# Minibinder variants against glucosamine 6-phosphate N-acetyltransferase

Target, glucosamine 6-phosphate N-acetyltransferase from Astigmata: MIVVINIYDEKILDEAYKIDSKVSIKDNFRIRPLAQNDYEYGFLTVLSQLTEVGDVSRERFDEIFDKMKTNGCYYVTVIEDLETNQIAGSATLFTEYKFIHGGGLRARIEDVVVDNKYRGQNLGVALVQTLKSLSKVLNCYKLTLDCNDRMISWYQKYFAFQIEEGRSNFLTIRF

Starting binder, 79 residues: GEEDVARLKDLLDQALAAANAGDDAEMDRLLQIFFDAFDEAEKGFTDDETDRVYEYMAKIGQQNPEVAFRLFDFLVNQQ

This is the structural model for those sequences.
Amino acid sequence: MIVVINIYDEKILDEAYKIDSKVSIKDNFRIRPLAQNDYEYGFLTVLSQLTEVGDVSRERFDEIFDKMKTNGCYYVTVIEDLETNQIAGSATLFTEYKFIHGGGLRARIEDVVVDNKYRGQNLGVALVQTLKSLSKVLNCYKLTLDCNDRMISWYQKYFAFQIEEGRSNFLTIRF
Amino acid sequence: GEEDVARLKDLLDQALAAANAGDDAEMDRLLQIFFDAFDEAEKGFTDDETDRVYEYMAKIGQQNPEVAFRLFDFLVNQQ
Repeated sequence: MIVVINIYDEKILDEAYKIDSKVSIKDNFRIRPLAQNDYEYGFLTVLSQLTEVGDVSRERFDEIFDKMKTNGCYYVTVIEDLETNQIAGSATLFTEYKFIHGGGLRARIEDVVVDNKYRGQNLGVALVQTLKSLSKVLNCYKLTLDCNDRMISWYQKYFAFQIEEGRSNFLTIRF
Repeated sequence: GEEDVARLKDLLDQALAAANAGDDAEMDRLLQIFFDAFDEAEKGFTDDETDRVYEYMAKIGQQNPEVAFRLFDFLVNQQ
């Protein structure tokens, strides 16, 4: 018997749905937490369409899954195609505890990806809206993301993000 | 090549026109043709050709939310 273990409690998504209107998507799609058995349902294949994933064994996947679940700050969220049980898309809401802002919680959206077979069905927008609502339910004092310059106006227009006044730069060292 | 880029941009223009006319079925039909054509053409694209199509997708999406929401999946997958 296989026990389904979710990376976070699905009840928090139910609360997120109550506070905002959802983007209309077909009834055969279900937005839910990443489950441990999603290794077998194409999760890493979907992520590989965003960036290099490499060889992630079942053992390594389970190790990362358990670390994220124990940490509690990784709201890895997927869309399942109920007709095939395959993962059609994924996005992560990552939260950070802060000593500033009265011990507040900050959130960031990362790793938004939709499988090429499922594109054109509003799944990416549904994921972002769901995680935006989730950040409100979690009482985060702000929600951030980084994106290609071409997407800035888009996130501003359709999701109410703003470029903050002053200069803020994303700097990288690659190892 | 350049002919493929021009065709892809023309398909996006047509999808936007259909969306602006309220013809969502025609918009979706044209976008499906665009997705299939882009997958095939991209195999032979230079980085510049690929970037030019993505830039055009972003431009088109700013003009109509129905088109934007359909195209979002491509724009966020690009690294």

The site on the target includes a loop running from Val112 to Asn122, the helix that follows it, and a helical stretch from Arg150 to Phe159 that is rich in aromatic residues. The binder lays helix 4 across this surface, flanked by helix 2 near target Arg119 and helix 3 near target Arg150.

Nothing here is measured in a lab: the structures and the outcomes are all computed predictions. Each candidate makes its replacements in the binder and is compared with the best design so far.

## 1. p.Asp39Glu

In helix 2, binder Asp39 forms a salt bridge with target Arg119. The p.Asp39Glu variant is thought to leave the binder about as able to bind the target, and it is not kept.

Glu39 retains the charge but finds no lasting partner. Losing the bridge costs little, which suggests that it is peripheral.

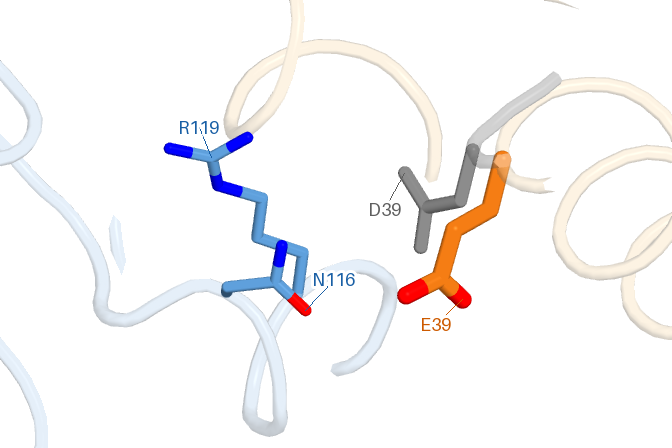
p.Asp39Glu near target Asn116 and Arg119, with the old side chain in gray, the new one in orange and target residues in blue. In every panel, a dashed line is a polar contact in that particular model; the description keeps to bonds found in a majority of the models.

## 2. p.Phe72Tyr/p.Asp73Leu

Both positions lie in the middle of helix 4. Binder Phe72 sits among target Gly124, Val125, Val128, Met151, Trp154, Tyr155 and Phe159. Binder Asp73 touches target Val114 and Arg119 and hydrogen-bonds to the backbone of Gly120 and Gly124. The predicted call is greatly reduced binding, so the starting design stays.

The variant cannot be placed reliably on the target. Tyrosine may push a hydroxyl into a largely hydrophobic pocket, and leucine cannot make the aspartate's hydrogen bonds. Either could be responsible.

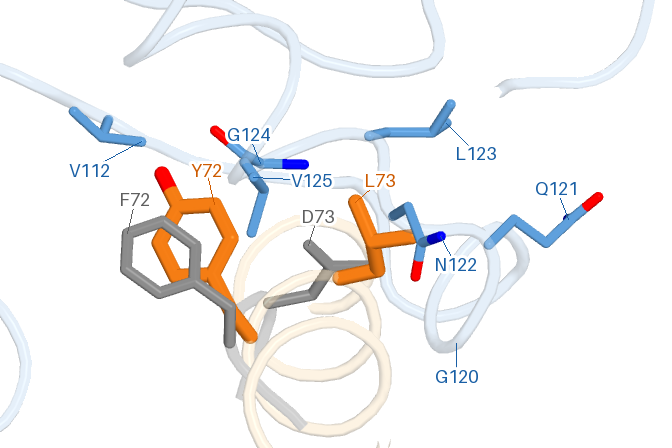
p.Phe72Tyr/p.Asp73Leu laid onto the earlier pose, with target Val112 and Gly120 through Val125.

## 3. p.Val76Glu

Binder Val76, in helix 4, rests against target Val112. With p.Val76Glu, the modelled complex seems about as tightly bound, and valine stays.

Glu76 still touches Val112 and adds a hydrogen bond to target Tyr155. Elsewhere, binder Gln62 gains target Ser153, while binder Phe72 loses target Phe159 and binder Leu75 loses target Trp154. The gains and losses may cancel.

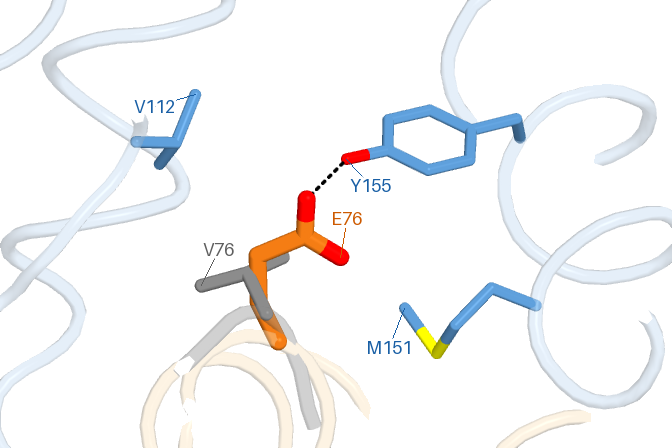
p.Val76Glu with target Val112, Met151 and Tyr155.

## 4. p.Phe35Glu/p.Gln79Ile

Binder Phe35 in helix 2 covers target Gly120, and the binder's terminal Gln79 grazes target Leu50. This variant is predicted to be less able to bind and is set aside.

Ile79 settles against Leu50, but Glu35 only brushes target Arg119 and Gly120. Losing a flat ring over the glycine plausibly outweighs the new contact, although the two effects are not separated.

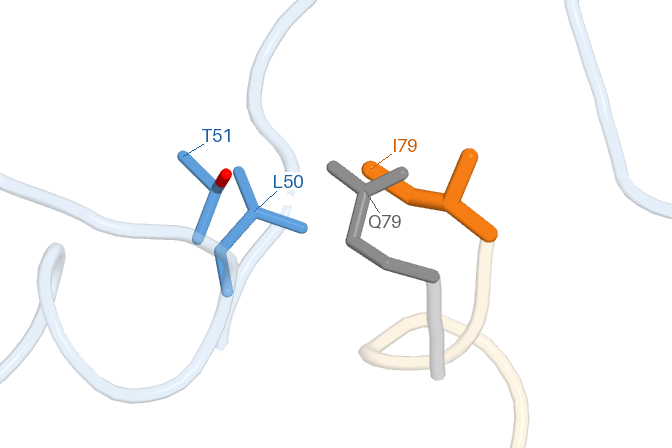
p.Gln79Ile beside target Leu50 and Thr51.

## 5. p.Asp73Gln

This replacement alters only binder Asp73, which holds the backbone of target Gly120 and Gly124. The predicted call is a large loss of binding, and aspartate is retained.

No dependable bound arrangement emerges. Where a loop leads into a helix, exposed backbone NH groups often form a site for an anion. A short carboxylate probably suits that site much better than a longer, neutral amide.

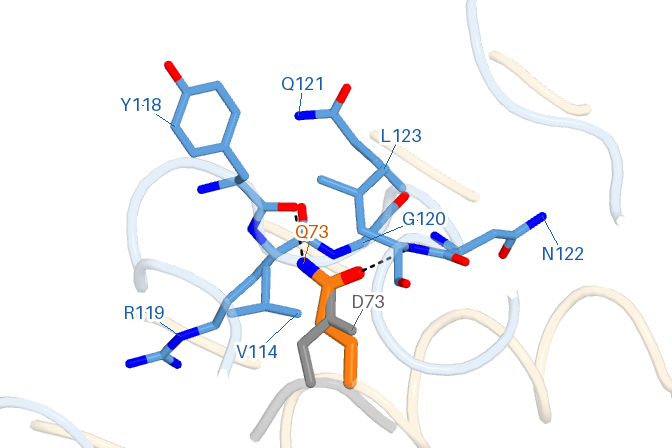
p.Asp73Gln with target Val114 and Tyr118 through Leu123.

## 6. p.Leu71Asp/p.Phe74Val

In helix 4, binder Leu71 leans on target Trp154 and binder Phe74 on target Arg119. With both replaced, the modelled complex seems far more loosely bound, and the pair is dropped.

The binder's placement becomes uncertain. Aspartate would put a charge against the tryptophan ring, while valine is smaller than phenylalanine and less suited to a helix. The loss cannot be assigned to just one.

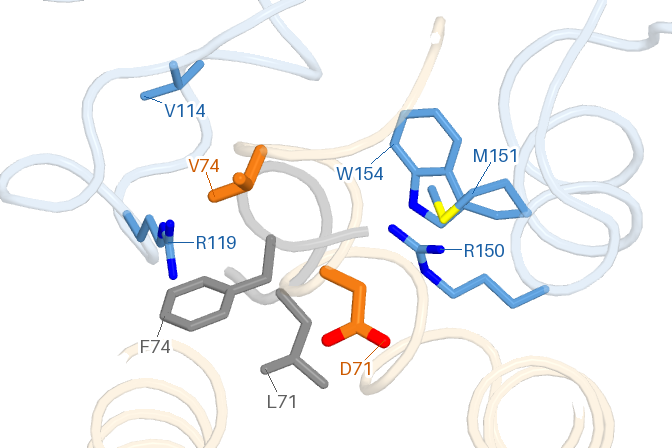
p.Leu71Asp/p.Phe74Val with target Val114, Arg119, Arg150, Met151 and Trp154.

## 7. p.Asp39Gln/p.Gly61Met

Binder Asp39 pairs with target Arg119, and the backbone of binder Gly61, in helix 3, hydrogen-bonds to target Tyr158. The variant is expected to bind about as well as the starting design and is not carried forward.

Gln39 hardly reaches the target. Met61 keeps the backbone bond and lies against target Ser153, Trp154 and Tyr158, while binder Arg70 gains target Asn122. The contacts do not explain why this extra packing brings no benefit.

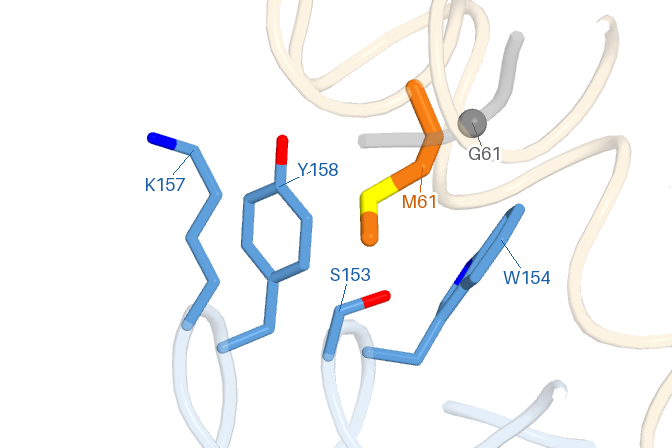
p.Gly61Met with target Ser153, Trp154, Lys157 and Tyr158.

## 8. p.Glu55Lys/p.Asp73Tyr

Binder Glu55 in helix 3 forms a salt bridge with target Arg150, and binder Asp73 engages the backbone around target Gly120. The prediction for this pair is much weaker binding, so neither is kept.

There is no trustworthy model of the bound state. Lysine may repel Arg150, and tyrosine is probably too bulky for the aspartate's site as well as uncharged. Given candidate 5, losing Asp73 could be enough.

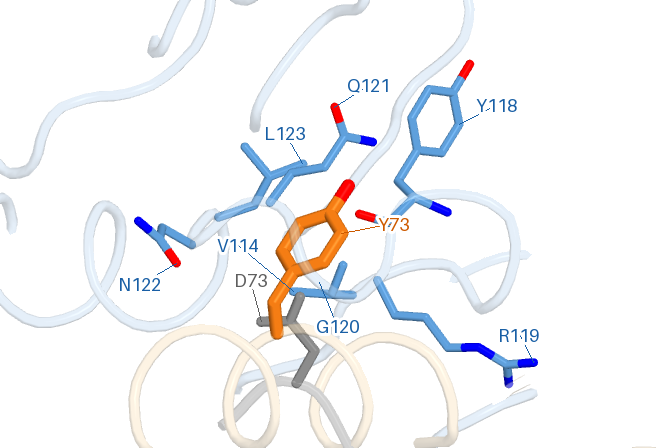
p.Asp73Tyr laid onto the earlier pose, with target Val114 and Tyr118 through Leu123.

## 9. p.Ala58Phe

Binder Ala58, in helix 3, touches target Arg150. With p.Ala58Phe, the modelled complex seems more tightly bound, and this becomes the best design so far.

Phe58 spreads over target Ser153, Trp154 and Lys157, probably burying surface that a methyl group cannot reach. Other contacts shift too. Binder Asp36 gains a salt bridge with target Arg119, and binder Phe69 and Arg70 reach target Asn122. Binder Gln62 loses its bond to target Lys157, and binder Ala68 leaves target Trp154.

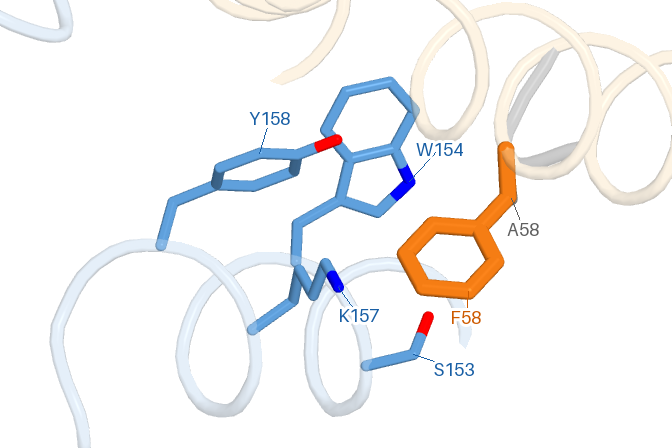
p.Ala58Phe with target Ser153, Trp154, Lys157 and Tyr158, the old binder laid onto the new pose.

## 10. p.Phe72Val/p.Asn77Ile

Binder Phe72 fills the pocket between the target's helices. Farther along helix 4, binder Asn77 touches target Val113 and hydrogen-bonds to Asn116 and the Val114 backbone. The variant is predicted to be less able to bind and is discarded.

Val72 no longer reaches target Gly124, Val128, Met151 or Tyr155. Ile77 meets target Val114 and Arg119 without hydrogen bonds. An underfilled pocket and the missing polar contacts may both contribute.

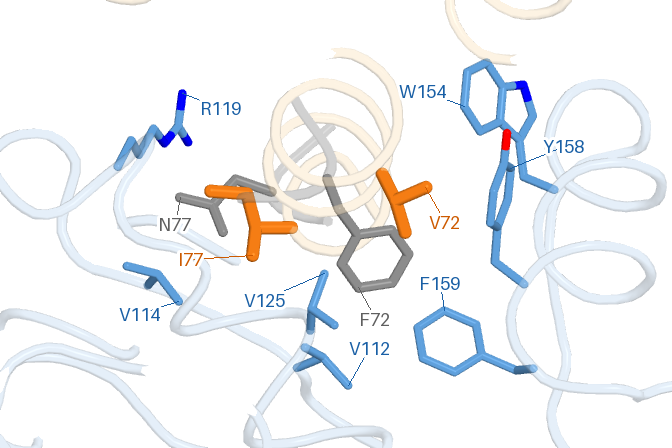
p.Phe72Val/p.Asn77Ile with target Val112, Val114, Arg119, Val125, Trp154, Tyr158 and Phe159.

## 11. p.Tyr54Trp/p.Phe74Leu

Binder Tyr54 in helix 3 lies against target Arg150, and binder Phe74 against target Arg119. The predicted call is enhanced binding, and both replacements join Phe58 in the best design so far.

Trp54 covers target Met151 as well as Arg150, Leu74 keeps the Arg119 contact, and binder Thr50 now meets Arg150. The broader indole ring is a plausible source of the gain, but neither replacement is tested alone.

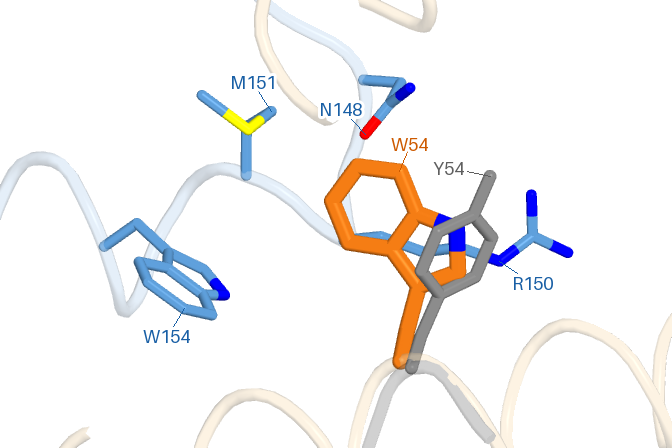
p.Tyr54Trp with target Asn148, Arg150, Met151 and Trp154.

## 12. p.Phe58Leu

Binder Phe58 spans target Ser153, Trp154 and Lys157. With p.Phe58Leu, the modelled complex seems more loosely bound, so phenylalanine stays.

Leu58 falls short of Lys157. Binder Phe69 also loses target Asn122 and Tyr158, and binder Asn77 loses target Val113. Hydrophobic character alone appears insufficient at position 58, where the ring's reach and flatness probably matter.

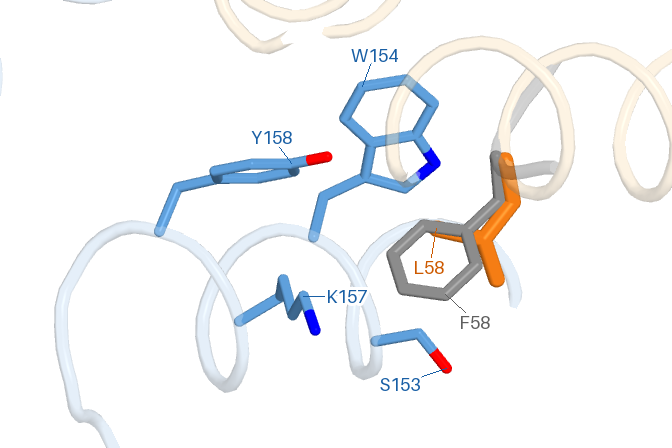
p.Phe58Leu with target Ser153, Trp154, Lys157 and Tyr158.

## 13. p.Asp47Glu/p.Arg70Lys

Binder Asp47 in helix 3 only skims target Arg150. Binder Arg70 in helix 4 touches target Gly120 and bonds through its own backbone to target Asn122. The variant is thought to leave binding about unchanged and is not adopted.

Glu47 forms a salt bridge with Arg150, while Lys70 hydrogen-bonds to the Gly120 backbone and lacks the Asn122 bond. Competition from water may limit what such polar contacts add.

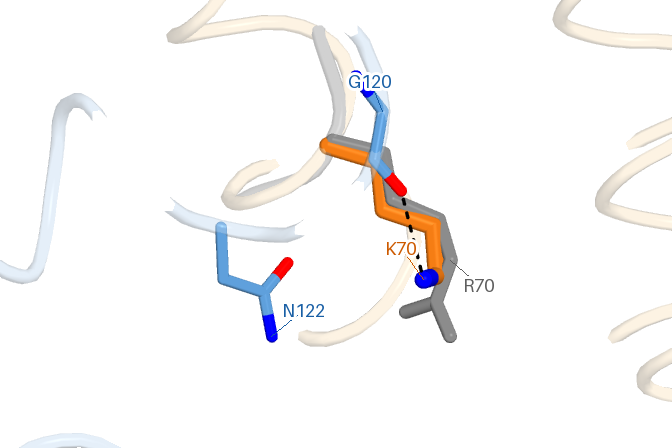
p.Arg70Lys beside target Gly120 and Asn122.

## 14. p.Thr50Gln/p.Arg70Gln

Binder Thr50 in helix 3 contacts target Arg150, and binder Arg70 contacts target Gly120 and Asn122. The predicted call is no appreciable effect on binding, and the best design so far stands.

Both glutamines preserve the contacts of the residues they replace. Position 70 therefore seems not to need a positive charge, in keeping with a hydrogen bond made by its backbone.

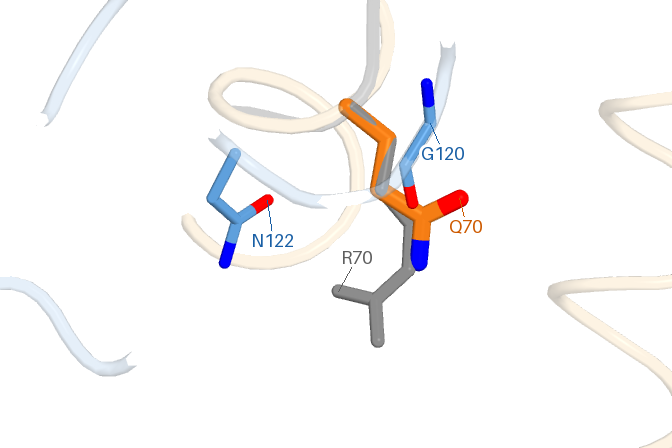
p.Arg70Gln beside target Gly120 and Asn122.

## 15. p.Phe58Arg/p.Leu75Tyr

Binder Phe58 covers target Ser153, Trp154 and Lys157, while binder Leu75 in helix 4 sits against target Met151 and Trp154. With both replaced, the modelled complex seems far more loosely bound, and the pair is rejected.

Arg58 touches Trp154 and hydrogen-bonds to target Ser153 and the Arg150 backbone. Tyr75 keeps only Met151. Across the interface, binder Gln32, Phe35 and Asp39 lose contacts with target Arg119 and Gly120. Poorer packing around Trp154 may shift the binder enough to loosen helix 2.

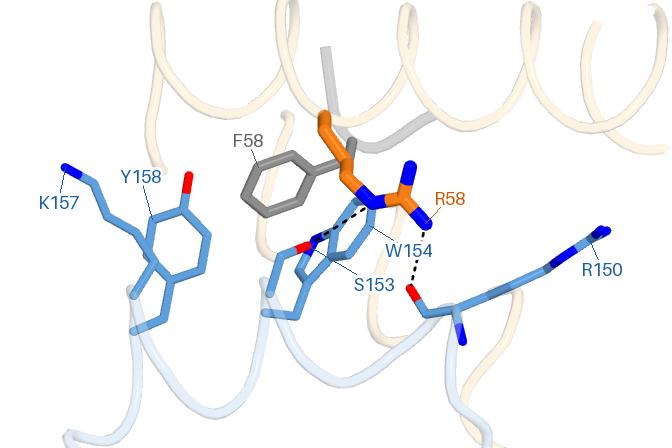
p.Phe58Arg with target Arg150, Ser153, Trp154, Lys157 and Tyr158.

## 16. p.Thr50Ser/p.Phe58Arg

Binder Thr50 rests on target Arg150, and binder Phe58 on the patch around target Trp154. This variant is expected to be less able to bind and is not kept.

Ser50 scarcely reaches Arg150, and Arg58 contacts only Trp154. Arginine again looks like a poor substitute for the ring, though it is not isolated here either. The smaller loss than in candidate 15 hints that Tyr75 carries a cost of its own.

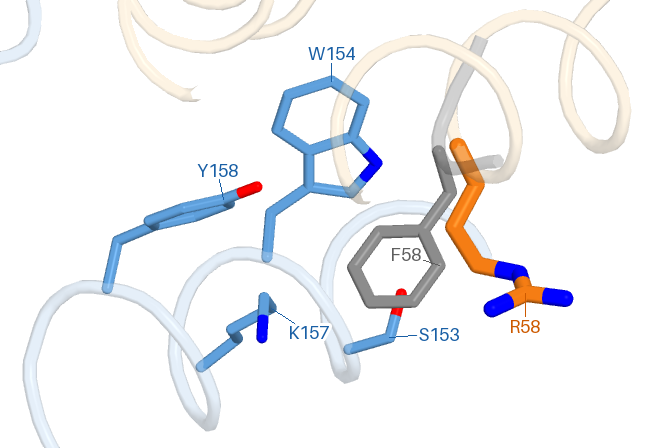
p.Phe58Arg with target Ser153, Trp154, Lys157 and Tyr158.

## 17. p.Gln32Arg/p.Asn77Glu

Binder Gln32 in helix 2 hydrogen-bonds to the backbone of target Arg119. Binder Asn77 bonds to target Asn116 and the Val114 backbone. The predicted call is sharply reduced binding, and both original residues stay.

Arg32 has no stable partner, and Glu77 turns to a salt bridge with Arg119. Binder Asp73 and Val76 lose their packing against target Val114 and Val113, respectively. The new charge pair probably cannot make up for the hydrogen bonds lost at the two positions.

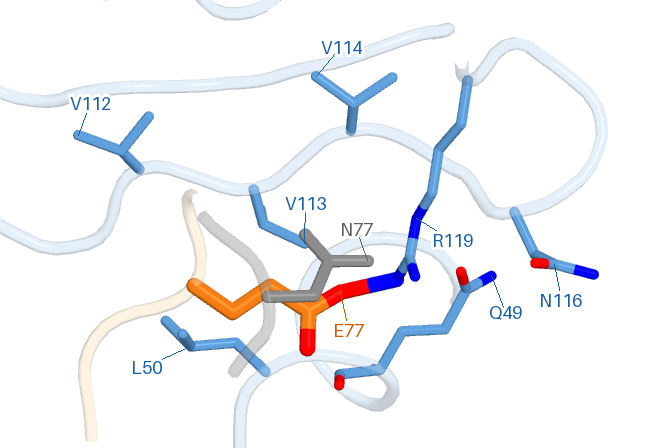
p.Asn77Glu with target residues including Val113, Val114, Asn116 and Arg119.

## 18. p.Arg70Lys/p.Gln78Lys

Binder Arg70 contacts target Gly120 and Asn122. At the end of helix 4, the backbone of binder Gln78 hydrogen-bonds to target Asn148. With the two lysines, the modelled complex seems more tightly bound, and both are kept.

Lys70 bonds to the Gly120 backbone, and Lys78 preserves the Asn148 bond. The neighbouring binder Gln79 gains a backbone-to-backbone bond with Asn148 and settles against target Met151 and Tyr155. A better-seated C-terminus is a likely explanation. Lys70 brings no net gain in candidate 13, which points toward Lys78 or the combination without proving either.

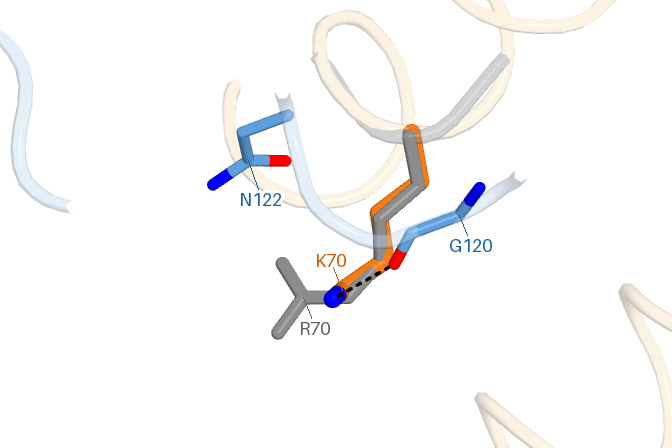
p.Arg70Lys with target Gly120 and Asn122.

## The best design overall

Candidate 18 ranks highest and is predicted to bind far better than the starting design. It carries p.Tyr54Trp/p.Ala58Phe/p.Arg70Lys/p.Phe74Leu/p.Gln78Lys.

Final binder: GEEDVARLKDLLDQALAAANAGDDAEMDRLLQIFFDAFDEAEKGFTDDETDRVWEYMFKIGQQNPEVAFKLFDLLVNKQ

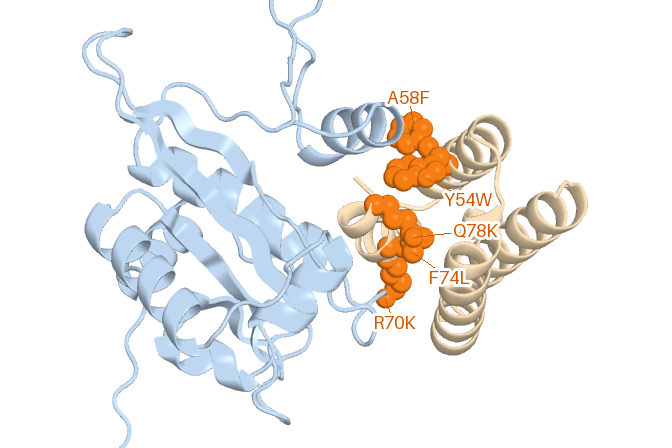
The whole final complex, with the target in pale blue, the binder in pale orange and side chains that differ from the start as orange spheres.

## What this target wants from a binder

The predictions favor an interface centred on helix 4. The clearest requirement is aspartate at binder position 73, which in the final model hydrogen-bonds along the target backbone from Gly120 to Gly124. Every candidate lacking it fares far worse. Paired replacements also suggest keeping phenylalanine at 72 for the hydrophobic pocket, leucines at 71 and 75 against target Trp154, and asparagine at 77 for target Val114 and Asn116.

On helix 3, the predictions favor broad aromatic side chains: phenylalanine at 58 over target Ser153, Trp154 and Lys157, and tryptophan at 54, tested together with leucine at 74. Lysines at 70 and 78 are favored as a pair, with the binder's tail lying against target Asn148. Binder positions 39, 47, 61 and 76 tolerate the replacements tried without benefiting.

The predictions argue against shrinking the rings at 58 and 72, placing a charge at 58 or 71 against target Trp154, and trading hydrogen bonds with the target's loop backbone for a salt bridge.